# Substitutions in a minibinder against MIX23

The target was the protein MIX23 from Neoptera, the group that includes most winged insects.

Target sequence: MAAVDSTECLDFLQFQDILKKMRELDDKIIYTLNVTLPTESFKSQNDSSTACKELYGQLQQSFDKREKAIQKCINFSRNKVIDLKKLKESNGENMDVIKALRKEQSKTNIFEEVVKDKTSKVLYERCRMHYVPPNFNI

Starting sequence of the 88-residue minibinder: SLEEADVQEDLAIVVEMLSNLAEDPDYPELVRRMVKKTRRVIRNSPVLSPEARAKFNGLLAEVIAKAGKHLTPEELAAFKADVYADDQ

Predicted complex (target, then binder):
């Protein structure tokens, strides 16, 4: 999926809705995990390892897309503040609005780290007997 | 400078969020990773004054202490060892 449009960065409610939709992919990954590895009595160890490797890849890709979208919007808002300062704008209202948006984007970035940690733990606990990626950080 | 003020505002948001996260006993490893990353940002910043670096490193030490209330002494020692491993 292409990066989030810059105009979507200015509409924080729309941006949050976009992120919420992207996070639904994580739910589908966990659902696939539950269907593929329903119990410890899984029939084939090689099938379980292959499934876990694929699901880790899908989850990482999902995380990367959201991280890039959030960072793009943070960078956009930072650059907007710089541009307003260069124009010697005395309109503090416009500056205050963009700074508030930047603060909310930063809070969203931290919240994303909590979401990633929680979802990664679920996958790790179900997959640790089958496959753990290199450099996985618990 | 304007660049320094922007960096300090960003750091303040991160530290506030980490302080709140540190109160939750479910996330000590996440707190550890994020504190370590934030210390690296502070250390490598080309614009922060020595006073600002000391301020934010002090605030992060308070975050570590808060997270430590949920840890055994051994876990806290390992936490600190990892967080401070990059220091000279």
């Amino acid at each position: 999926m292409a990066a989030v449009d810059s105009t979507e960065c200015l509409d924080f409610l729309q941006f949050q809705d976009i992120l919420k939709k992207m996070r639904e992919l994580d739910d589908k990954i966990i659902y696939t995990l539950n269907v593929t590895l329903p119990t410890e009595s899984f029939k084939s160890q090689n099938d379980s390892s292959t499934a876990c490797k694929e699901l880790y890849g899908q989850l990482q890709q999902s995380f990367d897309k959201r991280e890039k979208a959030i960072q793009k919007c943070i960078n956009f808002s930072r650059n907007k503040v710089i541009d307003l300062k260069k124009l010697k704008e005395s309109n503090g209202e416009n500056m205050d609005v963009i700074k508030a948006l930047r603060k909310e984007q930063s809070k969203t970035n931290i919240f994303e780290e909590v979401v990633k940690d929680k979802t990664s733990k679920v996958l790790y606990e179900r997959c640790r007997m089958h496959y753990v990626p290199p450099n996985f950080n618990i | 400078s304007l660049e320094e003020a922007d960096v300090q505002e960003d750091l303040a948001i991160v530290v506030e969020m980490l302080s709140n996260l540190a109160e939750d006993p479910d996330y000590p490893e996440l707190v550890r990773r994020m504190v370590k990353k934030t210390r690296r940002v502070i250390r490598n910043s080309p614009v922060l004054s020595p006073e600002a670096r000391a301020k934010f490193n002090g605030l992060l030490a308070e975050v570590i202490a808060k997270a430590g209330k949920h840890l055994t002494p051994e876990e806290l020692a390992a936490f600190k060892a990892d967080v401070y491993a990059d220091d000279q």

The site on MIX23 was almost entirely helical. It ran from a basic patch (R78, K85, K99, R102, K103) across the hydrophobic I110 and V114 to a region containing the acidic E113 and D117. All structures and outcomes described here were predicted by computation, not measured in experiments.

## I13E

The I13E mutant ranked lower than the starting design. In the binder's first helix, I13 had rested against target K103 and S106. With glutamate there, the binder could not be placed reliably, so no contacts were available to explain the drop. A nearby lysine was evidently not enough to make an acid favorable.

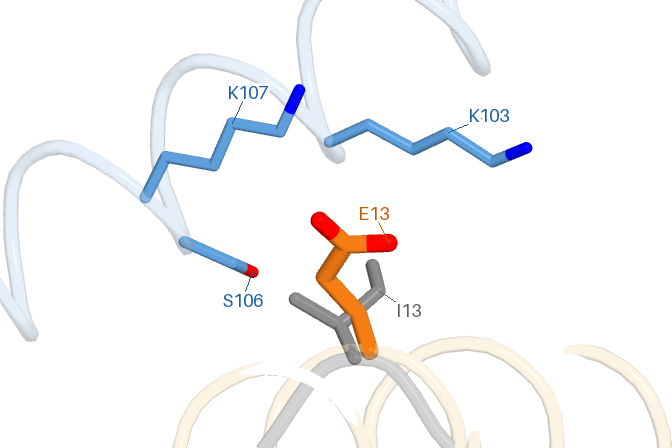
I13E beside target K103, S106 and K107, with the old side chain in gray, the new one in orange and target residues in blue. Each close-up shows one of several predicted models, with close polar atoms joined by dashes; a bond that most other predictions lack is treated as absent in the text.

## L2W+D6W

L2W+D6W was predicted to be neutral and was not kept. In the binder's N-terminal loop, W2 lay against target K85 as leucine had. In the first helix, position 6 traded salt bridges with target K85 and R102 for packing against R78, V81 and I82. The added packing may have offset the lost charge pairs.

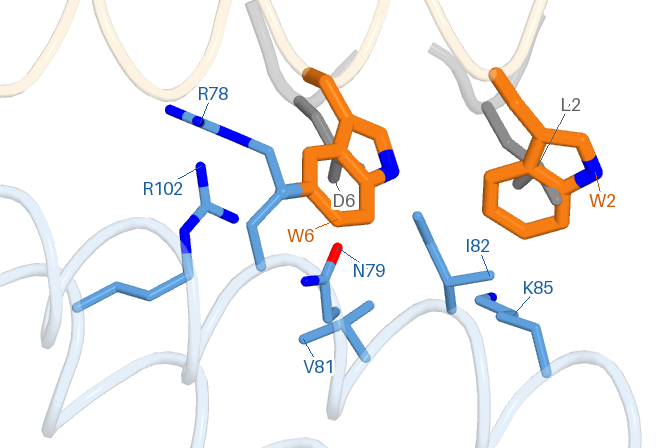
L2W+D6W with target R78, N79, V81, I82, K85 and R102.

## D10W+R33T

The double mutant D10W+R33T ranked below the start. Binder D10, in the first helix, had formed salt bridges with target R78 and R102. Binder R33, in the second, had paired with target D117 and hydrogen-bonded to the backbone of I138. No dependable complex emerged once these charges were removed, and this mutant could not separate the two effects.

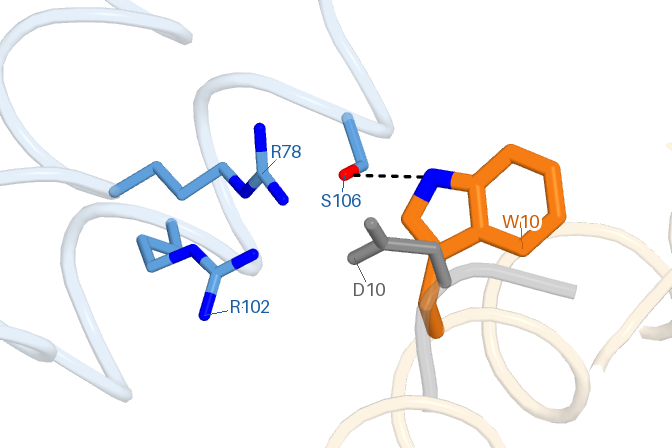
D10W with target R78, R102 and S106.

## D10T

D10T was predicted to be deleterious. Threonine is small and polar, but lacks the charge that had paired binder D10 with target R78 and R102. That loss was a plausible cause, although the mutant's binding geometry was uncertain.

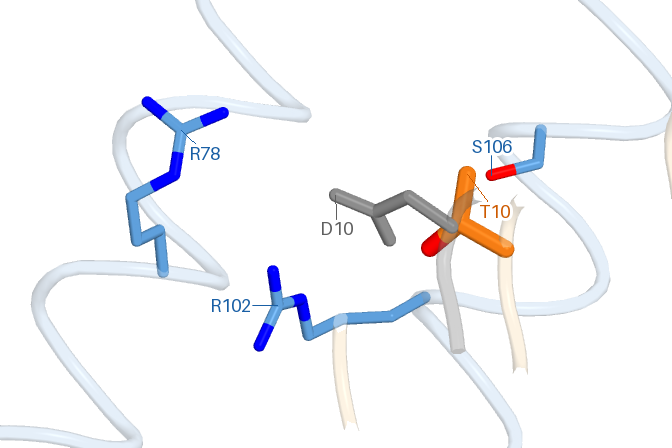
D10T near target R78, R102 and S106.

## D10R

Reversing the charge with D10R was expected to reduce affinity. An arginine in place of the binder's aspartate would probably be repelled by target R78 and R102, and the prediction did not settle on a trustworthy arrangement.

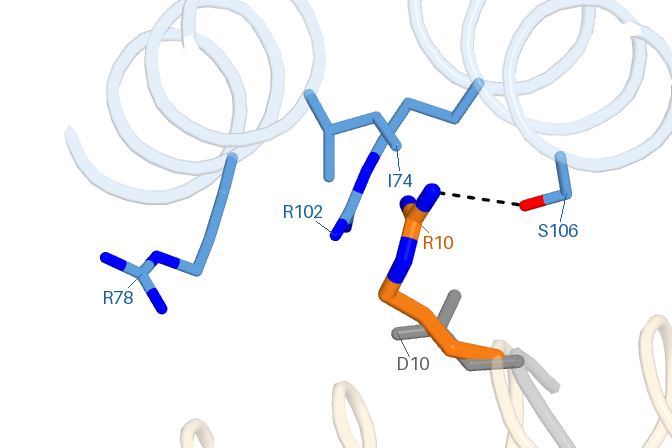
D10R among target I74, R78, R102 and S106.

## M34I

M34I ranked lower than the starting design. From the binder's second helix, M34 had nestled against target I110 and E113, whereas the mutant's contacts could not be established. The shorter, β-branched isoleucine may have been unable to follow that surface as flexible methionine did.

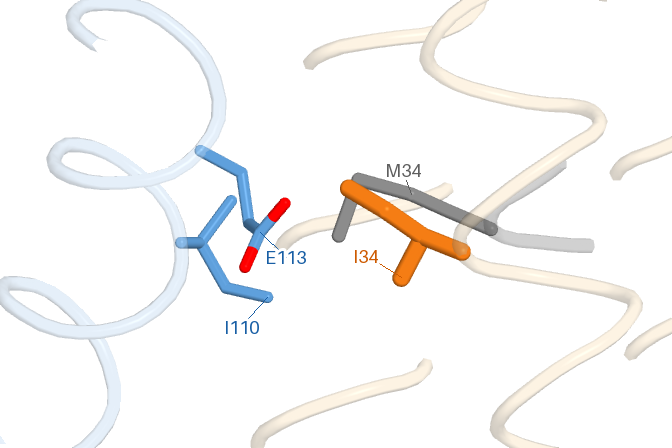
M34I facing target I110 and E113.

## D10L

The prediction for D10L was deleterious, leaving the start as the best design so far. Leucine is close to aspartate in shape but cannot form salt bridges with target R78 and R102, and the mutant had no well-defined placement. Together with the threonine and arginine results, this suggested that binder position 10 depended on negative charge.

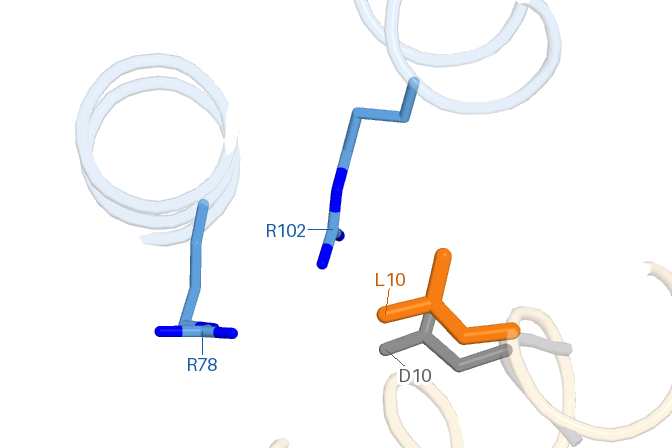
D10L beside target R78 and R102.

## E29G+L30A

E29G+L30A ranked higher and became the best design so far. In the binder's second helix, E29 had made no consistent contact, while G29 just grazed target D117 and I138. L30 had leaned on target E113, V114 and D117; A30 kept the packing against E113 and V114 and hydrogen-bonded to D117 through its backbone.

Elsewhere, binder R33 and K37 gained salt bridges with target E113 and E67, respectively, and binder D10 added packing against target R102. Smaller side chains may have let the helix sit closer, and removing E29 may have eased repulsion near target D117. Neither substitution was tried alone, so the credit belonged to the pair.

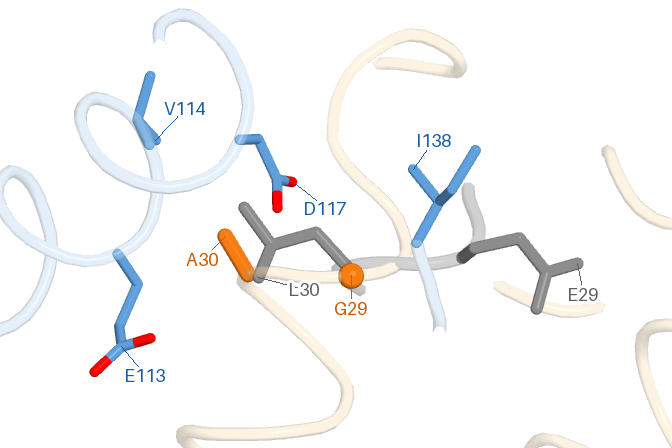
E29G+L30A with target E113, V114, D117 and I138.

## I13N

Added to that design, I13N was predicted to be strongly beneficial and was carried forward. Asparagine touched target K103 just as isoleucine had, so the local contact did not explain the size of the gain. The changes lay along the binder's first helix: D6 switched its salt bridge from target K85 to R102, E9 paired with target K99, and M17 reached target K103. A short polar residue may have let the helix settle better on the basic patch. The longer glutamate had ranked lower here, though in a design without E29G+L30A.

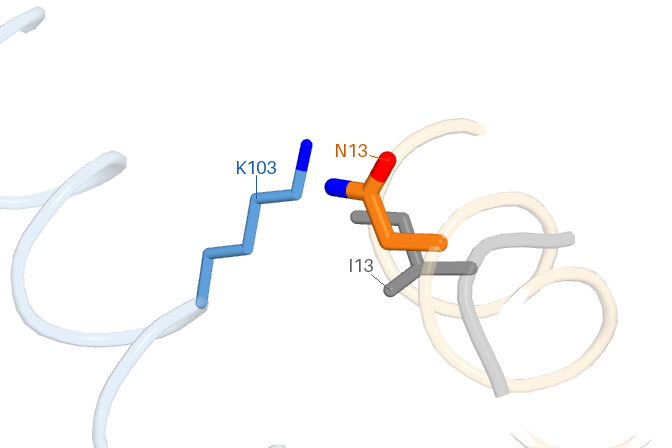
I13N against target K103.

## E9D

E9D left the ranking essentially unchanged, and glutamate was retained. The shorter side chain in the binder's first helix lost the salt bridge with target K99 and found no stable replacement. That bridge probably contributed little, as is common for charge pairs exposed to water.

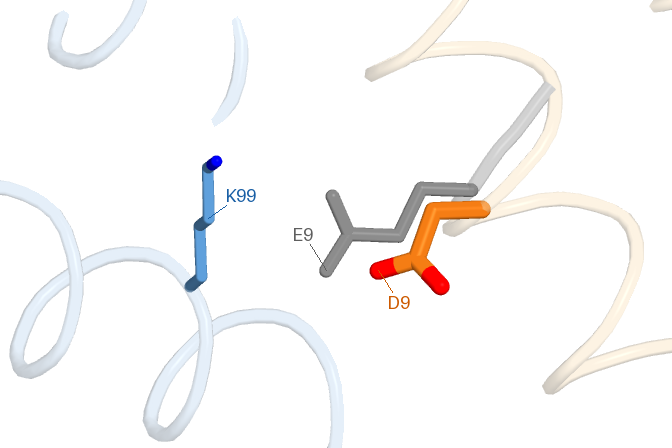
E9D near target K99.

## A30R

A30R ranked far lower than the best design so far and was dropped. Binder A30 had fitted against target E113 and V114 with its backbone bonded to D117, but the mutant yielded no credible complex. Despite the acidic neighbors, arginine was probably too large for such a close approach. Leucine had been accommodated earlier, though without that backbone bond.

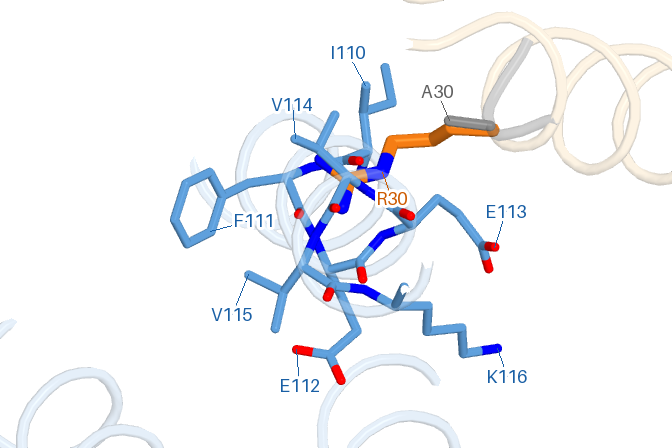
A30R laid onto the earlier design's pose, with target I110, F111, E112, E113, V114, V115 and K116.

## E3D

E3D was expected to enhance affinity, and this mutant became the best design so far. In the binder's N-terminal loop, E3 had only brushed target I82, whereas D3 formed a salt bridge with target K85. Binder L2 gained packing against target R78 and V81, and binder D6 moved its salt bridge from target R102 back to K85. Binder D10 lost its packing on R102 but stayed paired with it by charge. Since both side chains at position 3 were acidic, the benefit probably came from geometry, with the shorter one seating the loop better.

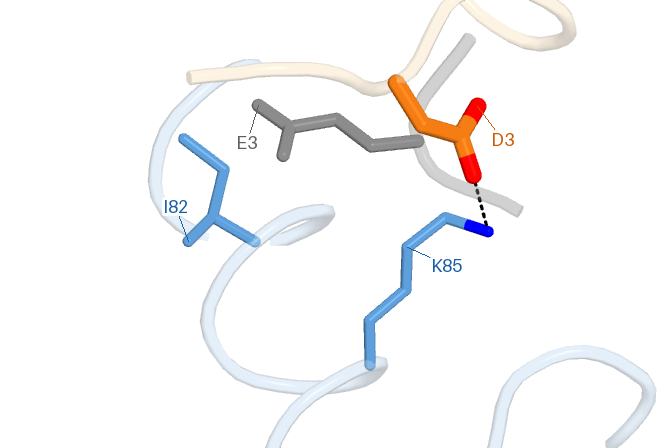
E3D with target I82 and K85.

## N13D

N13D was predicted to be neutral, so asparagine stayed. Both side chains lay against target K103, and the mutant lost a contact between binder Y27 and target D117. Negative charge brought no evident advantage, suggesting that a short, polar side chain was what suited position 13.

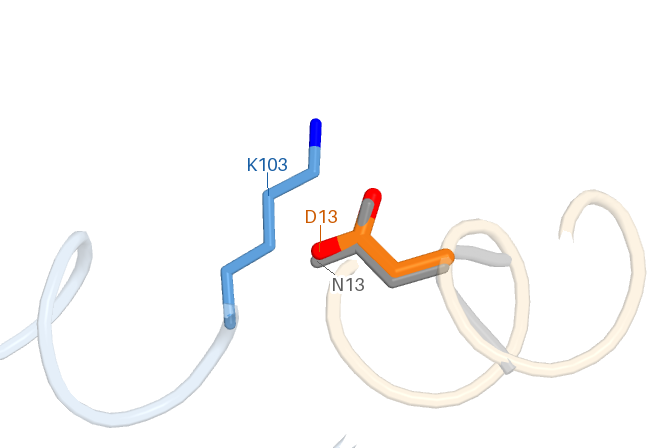
N13D against target K103.

## M17W

The M17W mutant ranked about level with the best design so far and was not adopted. From the binder's first helix, tryptophan covered the same target residues as methionine: K103, S106, K107 and I110. Binder M34 gained contact with target N109, while binder D6 and E9 lost their salt bridges with target K99. The surface apparently had room for a large ring, but offered no net reward for it.

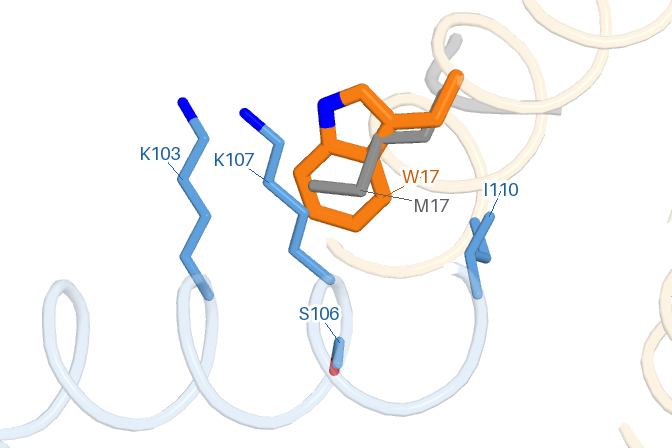
M17W over target K103, S106, K107 and I110.

## M17L

Little change in affinity was expected from M17L, and methionine was kept. Leucine still met target S106, K107 and I110 but no longer reached K103, and binder Y27 lost contact with target D117. Position 17 therefore seemed to accept hydrophobic side chains of quite different sizes.

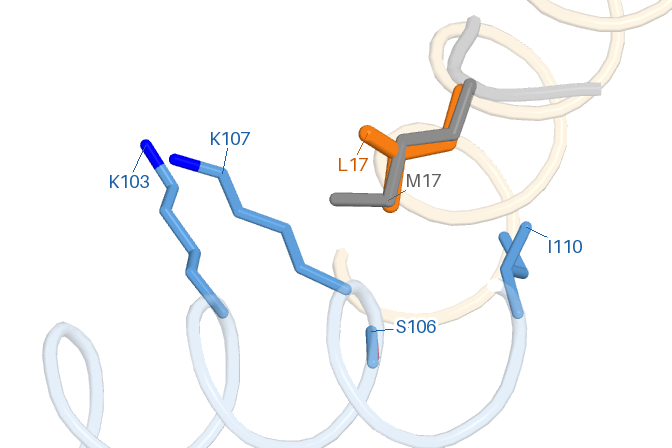
M17L with target K103, S106, K107 and I110.

## G29N

G29N was predicted to be neutral and was not carried forward. In the best design so far, the backbone of binder G29 hydrogen-bonded to target D117. Asparagine instead rested on target I138, and binder R33 lost its packing against target E113. The gain and losses may have roughly cancelled, and glycine itself did not appear essential.

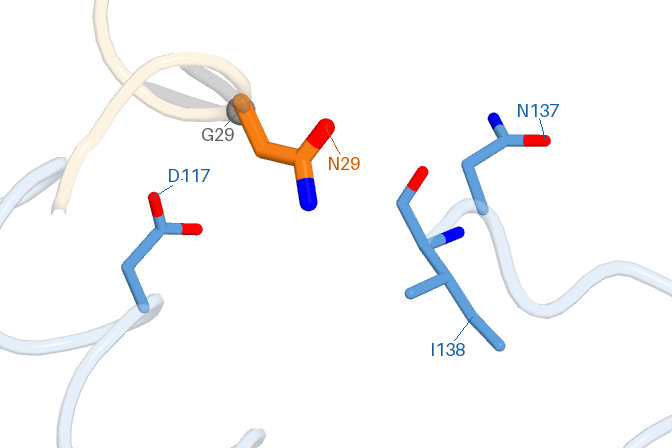
G29N near target D117, N137 and I138.

## The final design: E3D+I13N+E29G+L30A

The best design overall carried E3D+I13N+E29G+L30A. It ranked far higher than the start, and its interface was predicted with confidence.

Final sequence: SLDEADVQEDLANVVEMLSNLAEDPDYPGAVRRMVKKTRRVIRNSPVLSPEARAKFNGLLAEVIAKAGKHLTPEELAAFKADVYADDQ

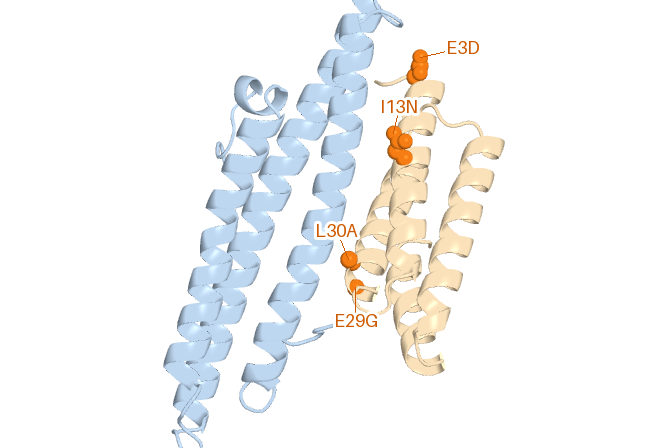
The whole final complex, with the target in pale blue, the binder in pale orange and the side chains that differ from the start as orange spheres.

## What the predictions favored

Against the target's basic patch, the predictions favored acidic binder residues: D10 paired with R102, and D3 with K85. Every replacement of D10 ranked lower, whereas positions 6 and 9 were more forgiving. Beside target K103, binder position 13 did best with short, polar asparagine or aspartate.

In the middle of the site, binder M17, L18, L21, Y27 and M34 covered the surface around target I110 and V114. Position 17 accepted methionine, leucine or tryptophan, while position 34 preferred methionine to isoleucine. The others were not varied.

Around target E113 and D117, the favored arrangement combined a small alanine at binder position 30 with glycine or asparagine at 29. Binder R33 and K37 supplied positive charge for target E113, D117 and E67, though neither was tested alone.

The predictions argued against removing or reversing the charge at position 10, placing isoleucine or glutamate at 13, using isoleucine at 34 and, most strongly, putting a bulky arginine at 30.